# Substitutions in a minibinder directed against a DUF2971 domain-containing protein

The target was a DUF2971 domain-containing protein from Coriobacteriia, and the sequence used may represent one domain of it. The binding site comprised an exposed β-strand, the amino-terminal region and neighbouring helices, against which a 69-residue minibinder presented two helices and a strand of its own. All structures and changes in binding described here were computed, and none was checked by experiment.

Target sequence: MAMSILNEFLPRLQYKTLMPYDPYEGTAYHYTSLGNVNSILLRDDSVSLWASRYDCLNDASEGTLPKMRFEQACSRLRKSGKIDDKFFELIKDVQPNRTKLFLTRSEDQIRLVRGDFRRYVVSFSEDPDALAMWNYYSKGNRYEGMNIGIDIGSMKGFLDSTLNFDGSVEVQTAKVVYNEEEQISIIEKAILDLREHCEPRYESSVGYCIGTLLSNLKPVLKLECFEHEKEVRLFVDILNKPQNKPTVKYRTNAGFIIPYIELGFGKSSVRSIMLGPSLGDIRQKKAQEEVAREMMEGHGYQVAVESSKIPVRY

Starting design: GDKKEEVNEVLKEILKAANKRLDELDDEEEIQELLQRAADAIAANLKAYLDKDIVIRYKDGKITIEIVD

Computed backbone of the complex, before any changes:
């Protein structure tokens, strides 16, 4: 019996049950203003992206979507008989956790700390040349954007090694889920997995696990009307303690002050640069591509440089 | 109360299993992996009402678990 608890719970109750999404594999594209090239790309030994504070970027529906889908999942599981009324009553009122468990390390100990945290997000698109994404960086009828193709697994690897040295920072990646049925099904599966592997003497832990699930899903679920973004997110959860204060910077957007942190990582994670739709003729496009290529090579990148193929002069 | 006693029972079972397994190990990397598995088991069973920290320590050939304010 002693080893059965350790063996039965570890493999089935880890991140996968409470984070029912896979780490993103592959290249995704960060759309940004051309004016940001110096701060992002032209650094001595790294590339840097800005991770904005999650609770300052999303609208109210994003923050409440996991709980809404959870209620739908619970109702559907109850009606189909896959969970009984006792289990339904146990879980139906669970809210997303406001705190998160971190495993911090020192030489001779692991410390399990449940505390307040701040979440920061960098957004990418799977679409390398999407007009809708370029439009976010238009001013009047001029496109002033670029995108940076980044190997997300590589970026995460650098950040894991540099940010999570003592366990107080957690880096995750995910493709955003837009389809309502898929969102409900993800949560249903997590509930059933938890139900199947939770012994009766641990029923009081079920609520905490579901609260964790719902909190982890906040940055991963969006309404279907945003599906055109094909969003991939990298998000960083930072345990809120005095010695763990990141250097927070501020920018303004549409009348709001947005806190952010800089995430520095290896230039080898950068796979491509694309200049947004051109406002000039073909000669100007080719000249800009050559300037960008020289700039990238001169700063230690080995990347393809292209321009958007979206016709803005037809 | 009852929830606090339930958490303590889980911690005692994890500690017992971890120290029993520890007696079979003499490699520092294997011991660190065992500490990680014990920490993961505790994290999976931690109660929402328990606001205190939990420290897993390896010292003098033993694994100890302590609830800390």
């Amino acid at each position: 019996m002693a080893m059965s608890i350790l063996n039965e719970f570890l493999p089935r109750l880890q991140y996968k049950t409470l984070m029912p999404y896979d780490p993103y594999e592959g290249t995704a594209y960060h759309y940004t203003s051309l004016g940001n090239v110096n701060s992002i790309l032209l650094r001595d030994d790294s590339v840097s992206l800005w991770a904005s504070r999650y609770d300052c970027l999303n609208d109210a529906s994003e923050g409440t979507l996991p709980k809404m889908r959870f209620e739908q999942a619970c109702s559907r599981l109850r009606k189909s008989g896959k969970i009984d009324d006792k289990f339904f009553e146990l879980i139906k009122d669970v809210q997303p956790n406001r705190t998160k468990l971190f495993l911090t390390r020192s030489e001779d100990q692991i410390r399990l700390v449940r505390g307040d945290f701040r979440r920061y997000v960098v957004s990418f698109s799977e679409d390398p040349d999407a007009l809708a994404m370029w439009n976010y960086y238009s001013k009047g009828n001029r496109y002033e954007g670029m995108n940076i193709g980044i190997d997300i697994g590589s970026m995460k690897g650098f950040l894991d090694s540099t940010l999570n040295f003592d366990g107080s920072v957690e880096v995750q990646t995910a493709k955003v889920v837009y389809n309502e049925e898929e969102q409900i099904s993800i949560i249903e599966k997590a509930i059933l997995d938890l139900r199947e592997h939770c012994e009766p003497r641990y029923e009081s832990s079920v609520g905490y696990c579901i609260g964790t699930l719902l909190s982890n899903l906040k940055p991963v679920l969006k309404l279907e009307c945003f599906e055109h973004e094909k969003e991939v997110r990298l998000f960083v959860d930072i345990l809120n303690k005095p010695q763990n204060k990141p250097t927070v910077k501020y920018r303004t957007n549409a009348g709001f002050i947005i806190p952010y942190i800089e995430l520095g990582f290896g230039k080898s994670s950068v796979r491509s640069i694309m200049l947004g739709p051109s406002l000039g003729d073909i000669r100007q496009k080719k000249a800009q591509e050559e300037v960008a290529r020289e700039m990238m090579e001169g700063h230690g990148y080995q990347v393809a440089v292209e321009s958007s193929k979206i016709p803005v002069r037809y | 109360g009852d929830k606090k006693e339930e958490v303590n029972e889980v911690l005692k079972e994890i500690l017992k299993a971890a120290n029993k397994r520890l007696d079979e190990l003499d490699d520092e990397e294997e011991i660190q992996e065992l500490l990680q598995r014990a920490a993961d088991a505790i994290a999976a069973n931690l109660k929402a009402y328990l606001d205190k920290d939990i420290v897993i320590r390896y010292k003098d050939g033993k694994i100890t678990i302590e609830i800390v304010d």

Each trial altered the binder and was compared with the best design so far, initially the starting design.

(1) Lysine in place of Leu35, in the binder's second helix, was predicted to be strongly detrimental. The leucine had only grazed the target's Ile110, yet the variant could not be placed on the target with confidence. A charged side chain may have disturbed a nonpolar position that supported the binder's own packing as well as the interface. The starting design was retained.

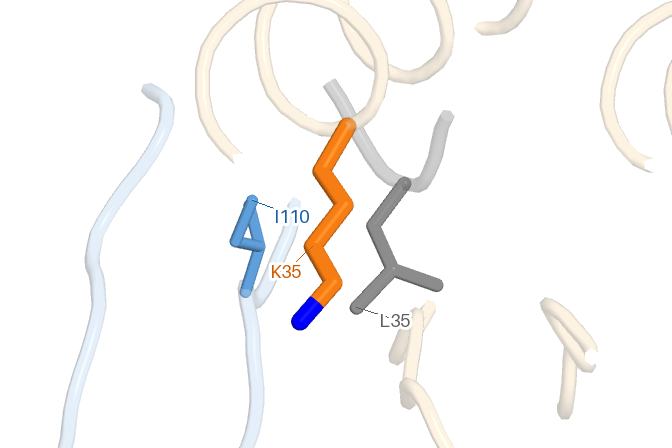
Lysine in place of Leu35 near the target's Ile110, with the old side chain gray, the new one orange and target residues blue, as in all close-ups. Throughout, dashed lines are the polar contacts of just the one model drawn; the text follows the consensus of the predictions, so the two can differ.

(2) With leucine in place of Glu6, in the first helix, the predicted hold on the target was neither firmer nor looser. The glutamate had scarcely reached the target's Arg201, and the leucine found no consistent partner, which suggested a peripheral position. The binder's Ile54 gained packing against the target's Leu112, but the substitution was not kept.

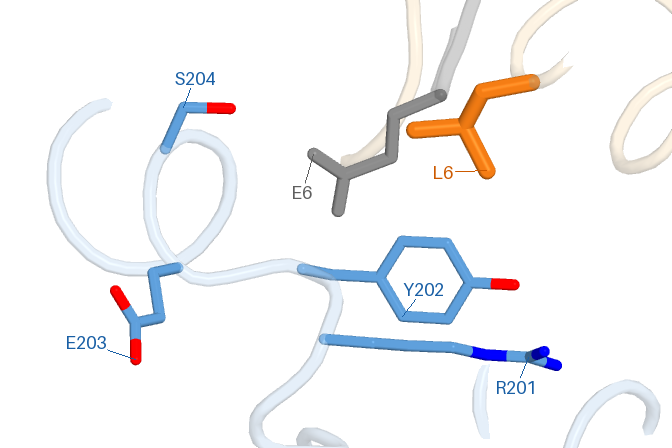
Leucine in place of Glu6, with the target's Arg201, Tyr202, Glu203 and Ser204.

(3) With serine in place of Asp40 and glutamate in place of Asp53, predicted binding went down. Position 40, in the second helix, exchanged a marginal contact with the target's Leu103 for one with Gln14. In the loop before the binder's strand, Glu53 kept the salt bridge to the target's Arg111 and added one to Lys241, but no longer packed against Arg111 or Val113. The binder's Ala44 also lost contact with the target's Leu13. The extra salt bridge evidently did not compensate, and both substitutions were dropped.

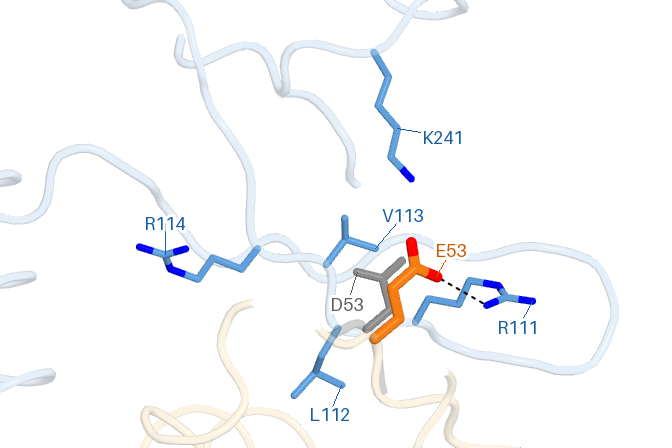
Glutamate in place of Asp53, with the target's Arg111 to Arg114 and Lys241.

(4) Phenylalanine in place of Glu13, together with alanine in place of Leu35, disfavored binding in the prediction. No reliable complex emerged. The first substitution removed the carboxylate that had paired with the target's Arg201, and the second shortened the leucine beside its Ile110. Either could have been responsible, although the result agreed with trial 1 in suggesting a need for leucine at position 35. Neither was kept.

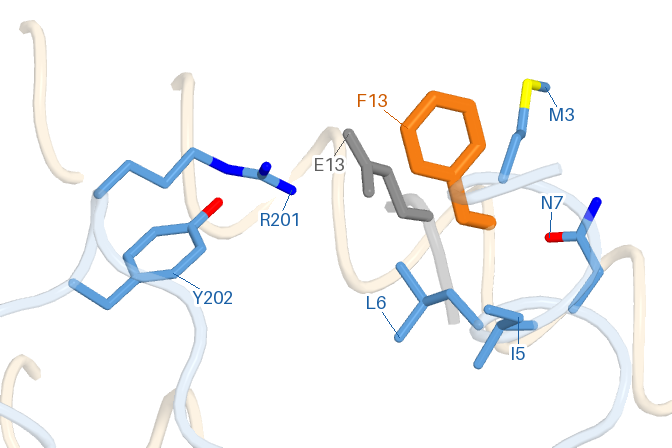
Phenylalanine in place of Glu13, with target residues including Leu6, Arg201 and Tyr202.

(5) Tyrosine in place of Ile42 greatly reduced predicted binding. The isoleucine, in the second helix, had rested against Leu112 of the target's strand, whereas the variant had no dependable bound arrangement. A larger, rigid ring with a polar hydroxyl probably could not fit this close aliphatic contact. Ile42 was retained.

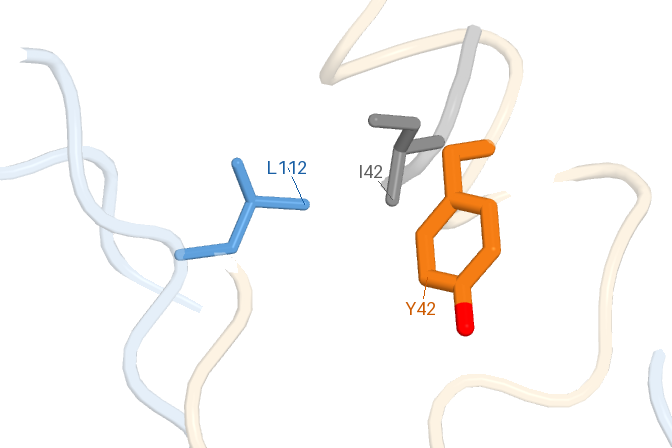
Tyrosine in place of Ile42, beside the target's Leu112.

(6) Glycine in place of Lys47, near the end of the second helix, yielded a binder predicted to grip the target more firmly. Both residues formed a backbone hydrogen bond to the target's Arg114, while the binder's Arg57 lost its packing against the target's Gln109. These contacts did not explain the gain, though removing a positive charge near an arginine may have helped. This variant became the best design so far.

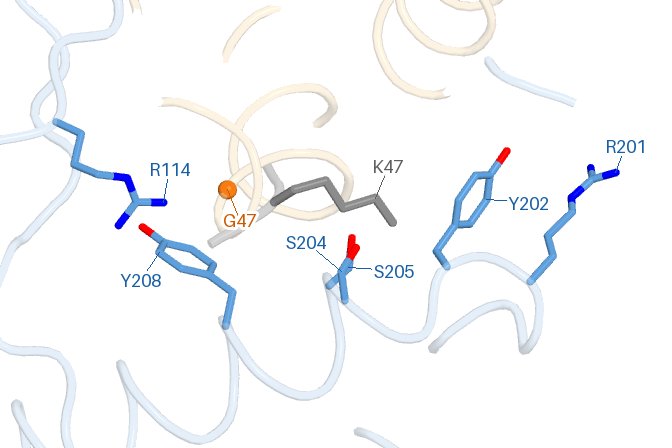
Glycine in place of Lys47, with target residues including Arg114, Ser205 and Tyr208.

(7) Asparagine in place of both Ala41 and Leu50 was predicted to be highly detrimental. Ala41, in the second helix, had lightly touched the target's Ile5, whereas Asn41 packed against Leu10. In the following loop, position 50 kept its backbone hydrogen bond to the target's Arg114, but the binder shifted and Gly47 lost its own. Polar amides may have suited these formerly nonpolar positions poorly, though their effects could not be separated. Both were discarded.

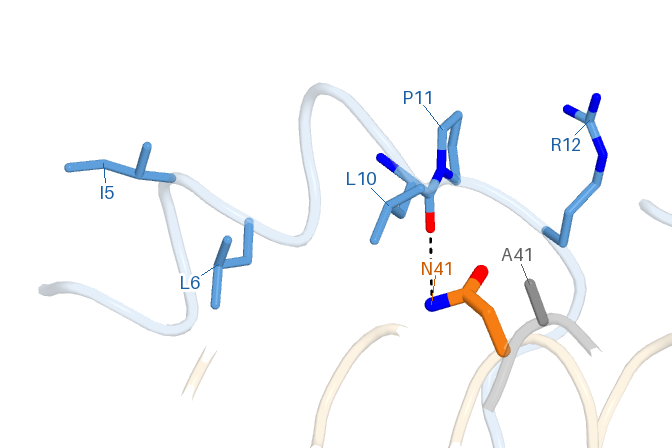
Asparagine in place of Ala41, with the target's Ile5, Leu6, Leu10, Pro11 and Arg12.

(8) Histidine in place of Arg37, in the second helix, left the predicted hold about as firm as before. The arginine had brushed the target's Leu6, Asn7 and Leu10, while the histidine formed a hydrogen bond to Gln14, and the binder's Arg57 again packed against the target's Gln109. The position appeared to accept either polar side chain, and arginine stayed.

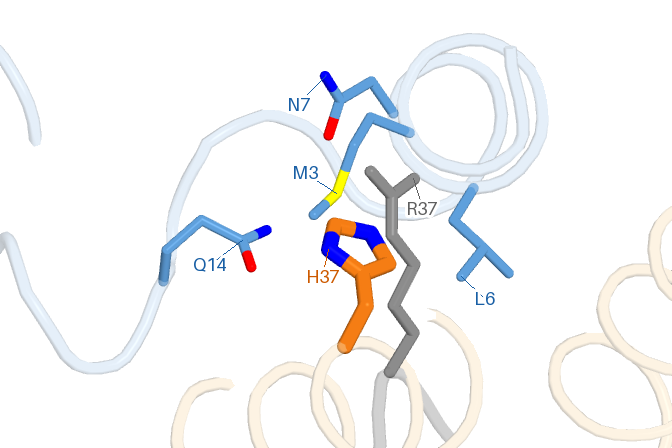
Histidine in place of Arg37, with the target's Met3, Leu6, Asn7 and Gln14.

(9) For proline in place of Ala48, predicted binding was flat. Both residues packed against the target's Tyr208, and proline was perhaps tolerated because the second helix ended nearby. Contacts gained elsewhere, from the binder's Gln32 to the backbone of the target's Glu107 and from Arg57 to the target's Gln109, brought no net advantage. The substitution was not adopted.

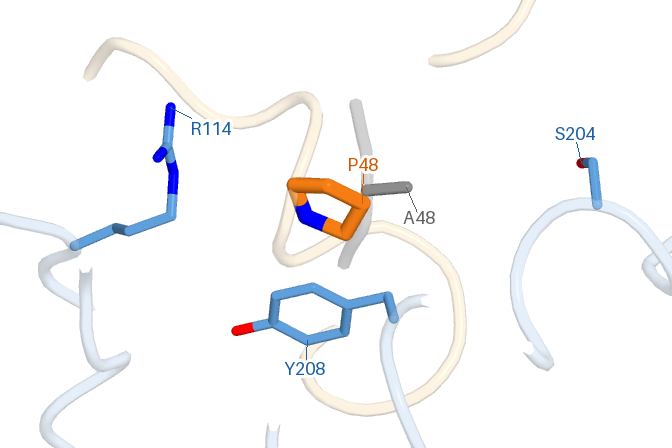
Proline in place of Ala48, with the target's Arg114, Ser204 and Tyr208.

(10) Tyrosine in place of Ala44, in the second helix, favored binding in the prediction. The alanine had packed against the target's Leu10, whereas the ring reached Tyr15, Leu194, Cys198 and Cys209. It apparently filled a largely hydrophobic recess beyond the reach of a methyl group. The binder also regained the salt bridge from Glu13 to the target's Arg201 and the packing of Arg57 against the target's Gln109. Tyr44 was carried forward alongside Gly47.

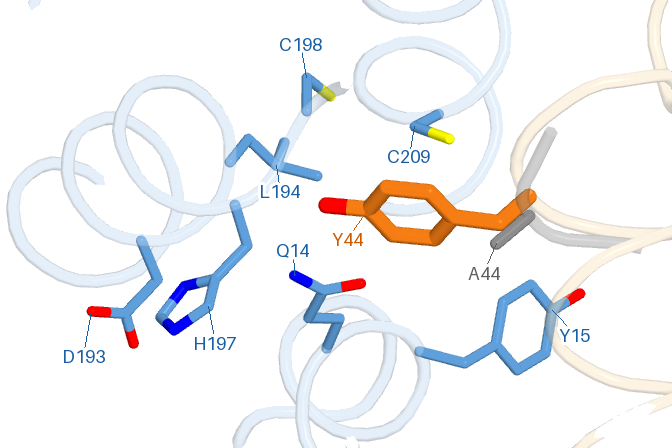
Tyrosine in place of Ala44, with target residues including Tyr15, Leu194, Cys198 and Cys209.

(11) Isoleucine in place of Ala39 sharply reduced predicted binding. The alanine had packed against the target's Ile110, and the isoleucine touched Leu103 as well. However, the binder moved: its Gln32 and Gln36 lost their hydrogen bonds to the target's Arg105, and Gln36 left Ile110. The branched side chain seemed to wedge the second helix away from the target's strand, and alanine was retained.

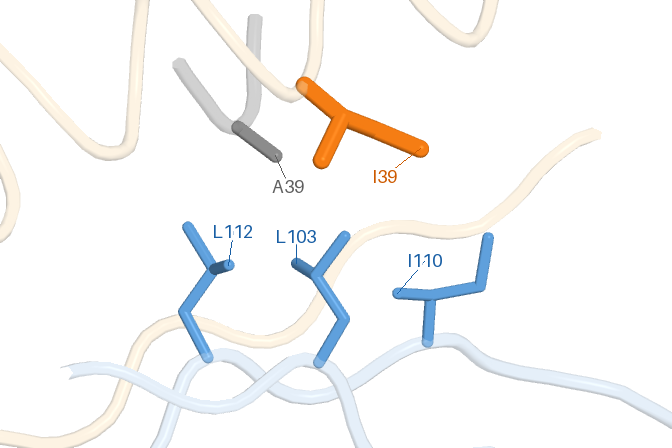
Isoleucine in place of Ala39, with the target's Leu103, Ile110 and Leu112.

(12) Valine in place of Asp40 gave a binder expected to grip less firmly. The aspartate had by now packed against the target's Tyr15, while the valine made only glancing contact with Leu103. The binder's Gln36 and Ile56 also lost their packing against the target's Ile110 and Leu112, respectively. A nonpolar side chain, branched close to the backbone, appeared a poor replacement for the carboxylate and was not kept.

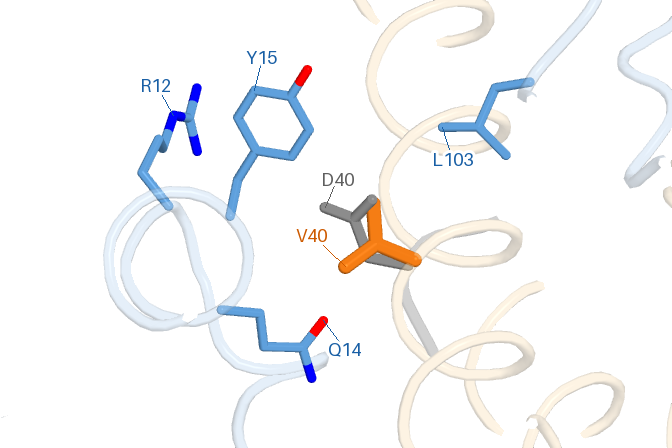
Valine in place of Asp40, with the target's Arg12, Gln14, Tyr15 and Leu103.

(13) Tyrosine in place of Asp40 was predicted to be detrimental. The ring preserved contact with the target's Tyr15 and added Leu103, and the binder's Glu6 gained packing and a backbone hydrogen bond with the target's Tyr202. Gln36 of the binder, however, again lost the target's Ile110. Since serine (in a pair), valine and tyrosine had all fared worse, the carboxylate may have mattered more than contact area. Asp40 remained.

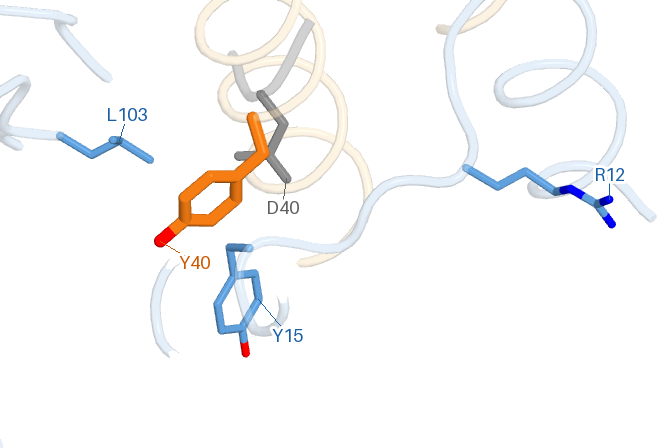
Tyrosine in place of Asp40, with the target's Arg12, Tyr15 and Leu103.

(14) Aspartate in place of Glu33, in the second helix, made the predicted hold firmer. Neither residue touched the target consistently, so any effect was presumably indirect. The binder's Leu35 now packed against the target's Gln109 and Ile110, and Arg37 formed a hydrogen bond to the backbone of the target's Leu10. The shorter acid may have let the helix settle more closely. Asp33 joined the best design so far.

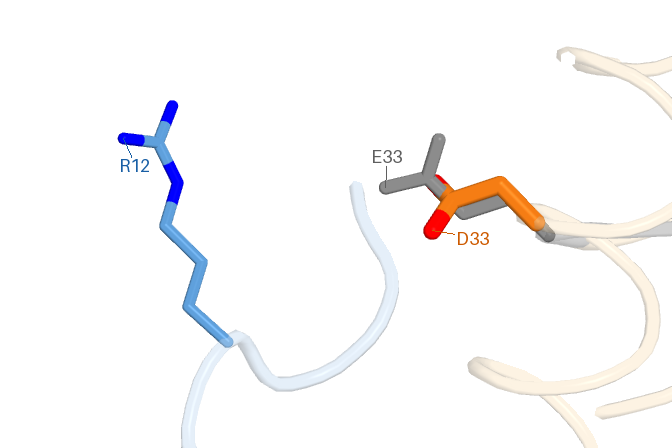
Aspartate in place of Glu33, with the target's Arg12.

(15) With tyrosine in place of Gln32, early in the second helix, predicted binding fell. The glutamine had bonded to the target's Arg105 through both backbone and side chain, whereas the tyrosine bonded to the backbone of Glu107. The binder's Ala17, Ala39 and Ala48 gained packing, but its Leu35 lost the target's Gln109 and its Arg37 lost the target's Leu10. The amide's hydrogen bonding probably helped to position the helix, and glutamine was retained.

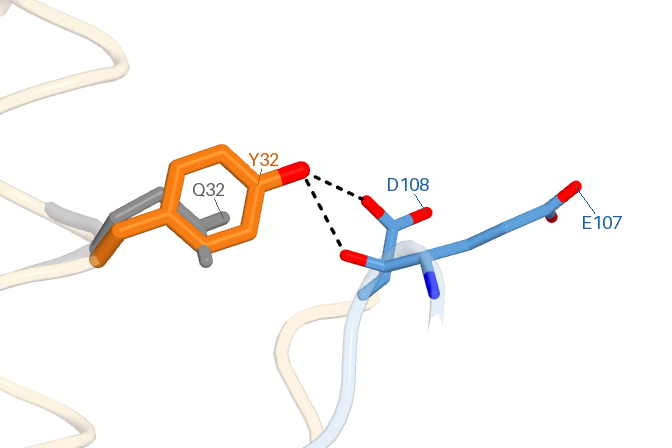
Tyrosine in place of Gln32, with the target's Glu107 and Asp108 and the old binder laid onto the new pose.

(16) Valine in place of Ile54, in the binder's strand, had a neutral influence on predicted binding. The shorter side chain no longer packed against the target's Leu112, but the hydrogen bond between their backbones persisted. Strand pairing, which both β-branched residues suit, seemed to matter more than that packing. The substitution was not carried forward.

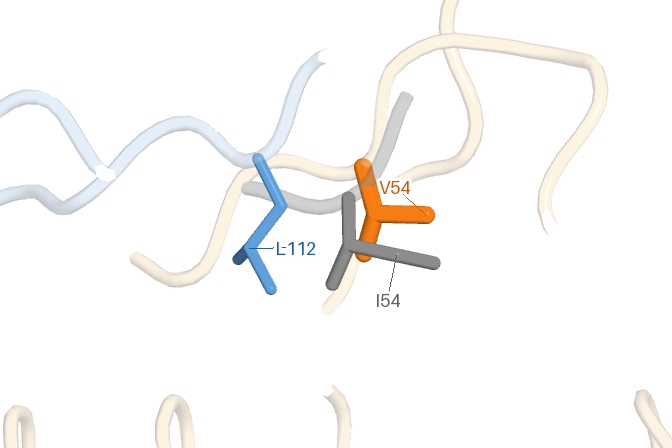
Valine in place of Ile54, beside the target's Leu112.

(17) Arginine in place of Asn45, combined with proline in place of Asp53, improved predicted binding. Arg45, in the second helix, kept the backbone hydrogen bond to the target's Ser205. It also bonded to the backbone of the target's Glu8 and Phe9 and to Tyr202, and packed against both aromatic residues. Pro53 gave up the salt bridge and packing with the target's Arg111 but stayed against Val113, while smaller contacts changed elsewhere. The long arginine may have tied two target segments together and the proline stiffened the loop, but neither was tested alone. Both were kept.

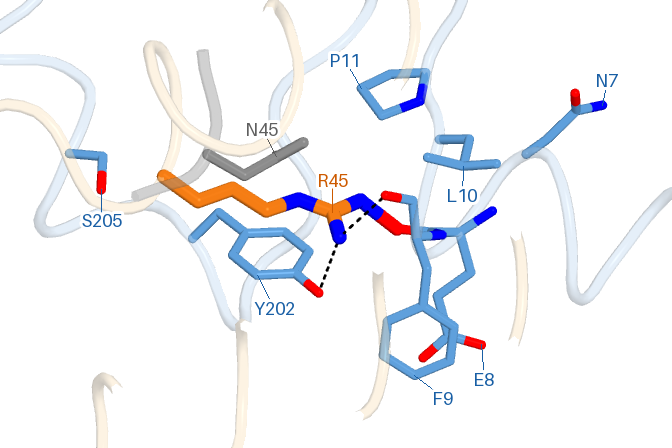
Arginine in place of Asn45, with target residues including Glu8, Phe9, Tyr202 and Ser205.

The best design overall came from trial 17 and carried Asp33, Tyr44, Arg45, Gly47 and Pro53. It was predicted to bind far better than the starting design, with a confidently modelled interface.

Final design: GDKKEEVNEVLKEILKAANKRLDELDDEEEIQDLLQRAADAIAYRLGAYLDKPIVIRYKDGKITIEIVD

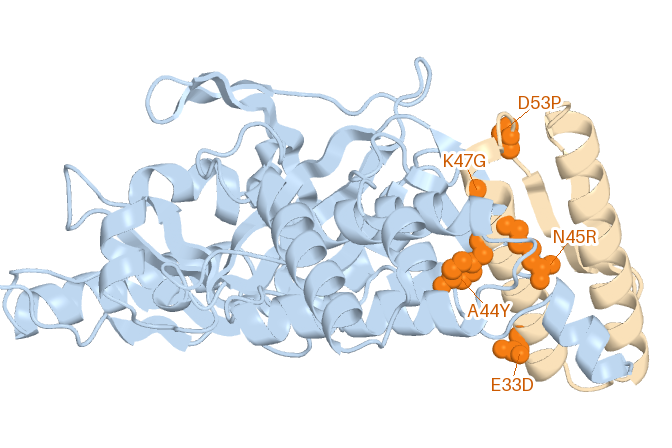
The final complex, with the target pale blue, the binder pale orange and side chains differing from the start shown as orange spheres.

The predictions favored a binder whose strand, through Ile54, Ile56 and Tyr58, paired with the backbone of the target's Leu112, Ile110 and Asp108, and whose second helix lay close alongside. On that helix they favored leucine at 35, a small alanine at 39 and an aliphatic isoleucine at 42, with glutamines at 32 and 36 bonding to the target's Arg105. Aspartate was preferred at 40, beside the target's Gln14 and Tyr15, and at 33, for less clear reasons. Bulk was rewarded at 44, where tyrosine reached the target's Tyr15, Leu194 and Cys209. Glycine at 47 was favored near the target's Arg114, as was the pairing of a long hydrogen-bond donor at 45 with proline at 53.

The predictions disfavored charge at binder position 35, larger side chains at 39 and 42, replacement of Asp40, tyrosine at 32, and asparagines at 41 and 50 together. Positions 6, 37, 48 and 54 tolerated the substitutions tried. Added contacts offered no predicted advantage when they came at the cost of the second helix's fit against the target.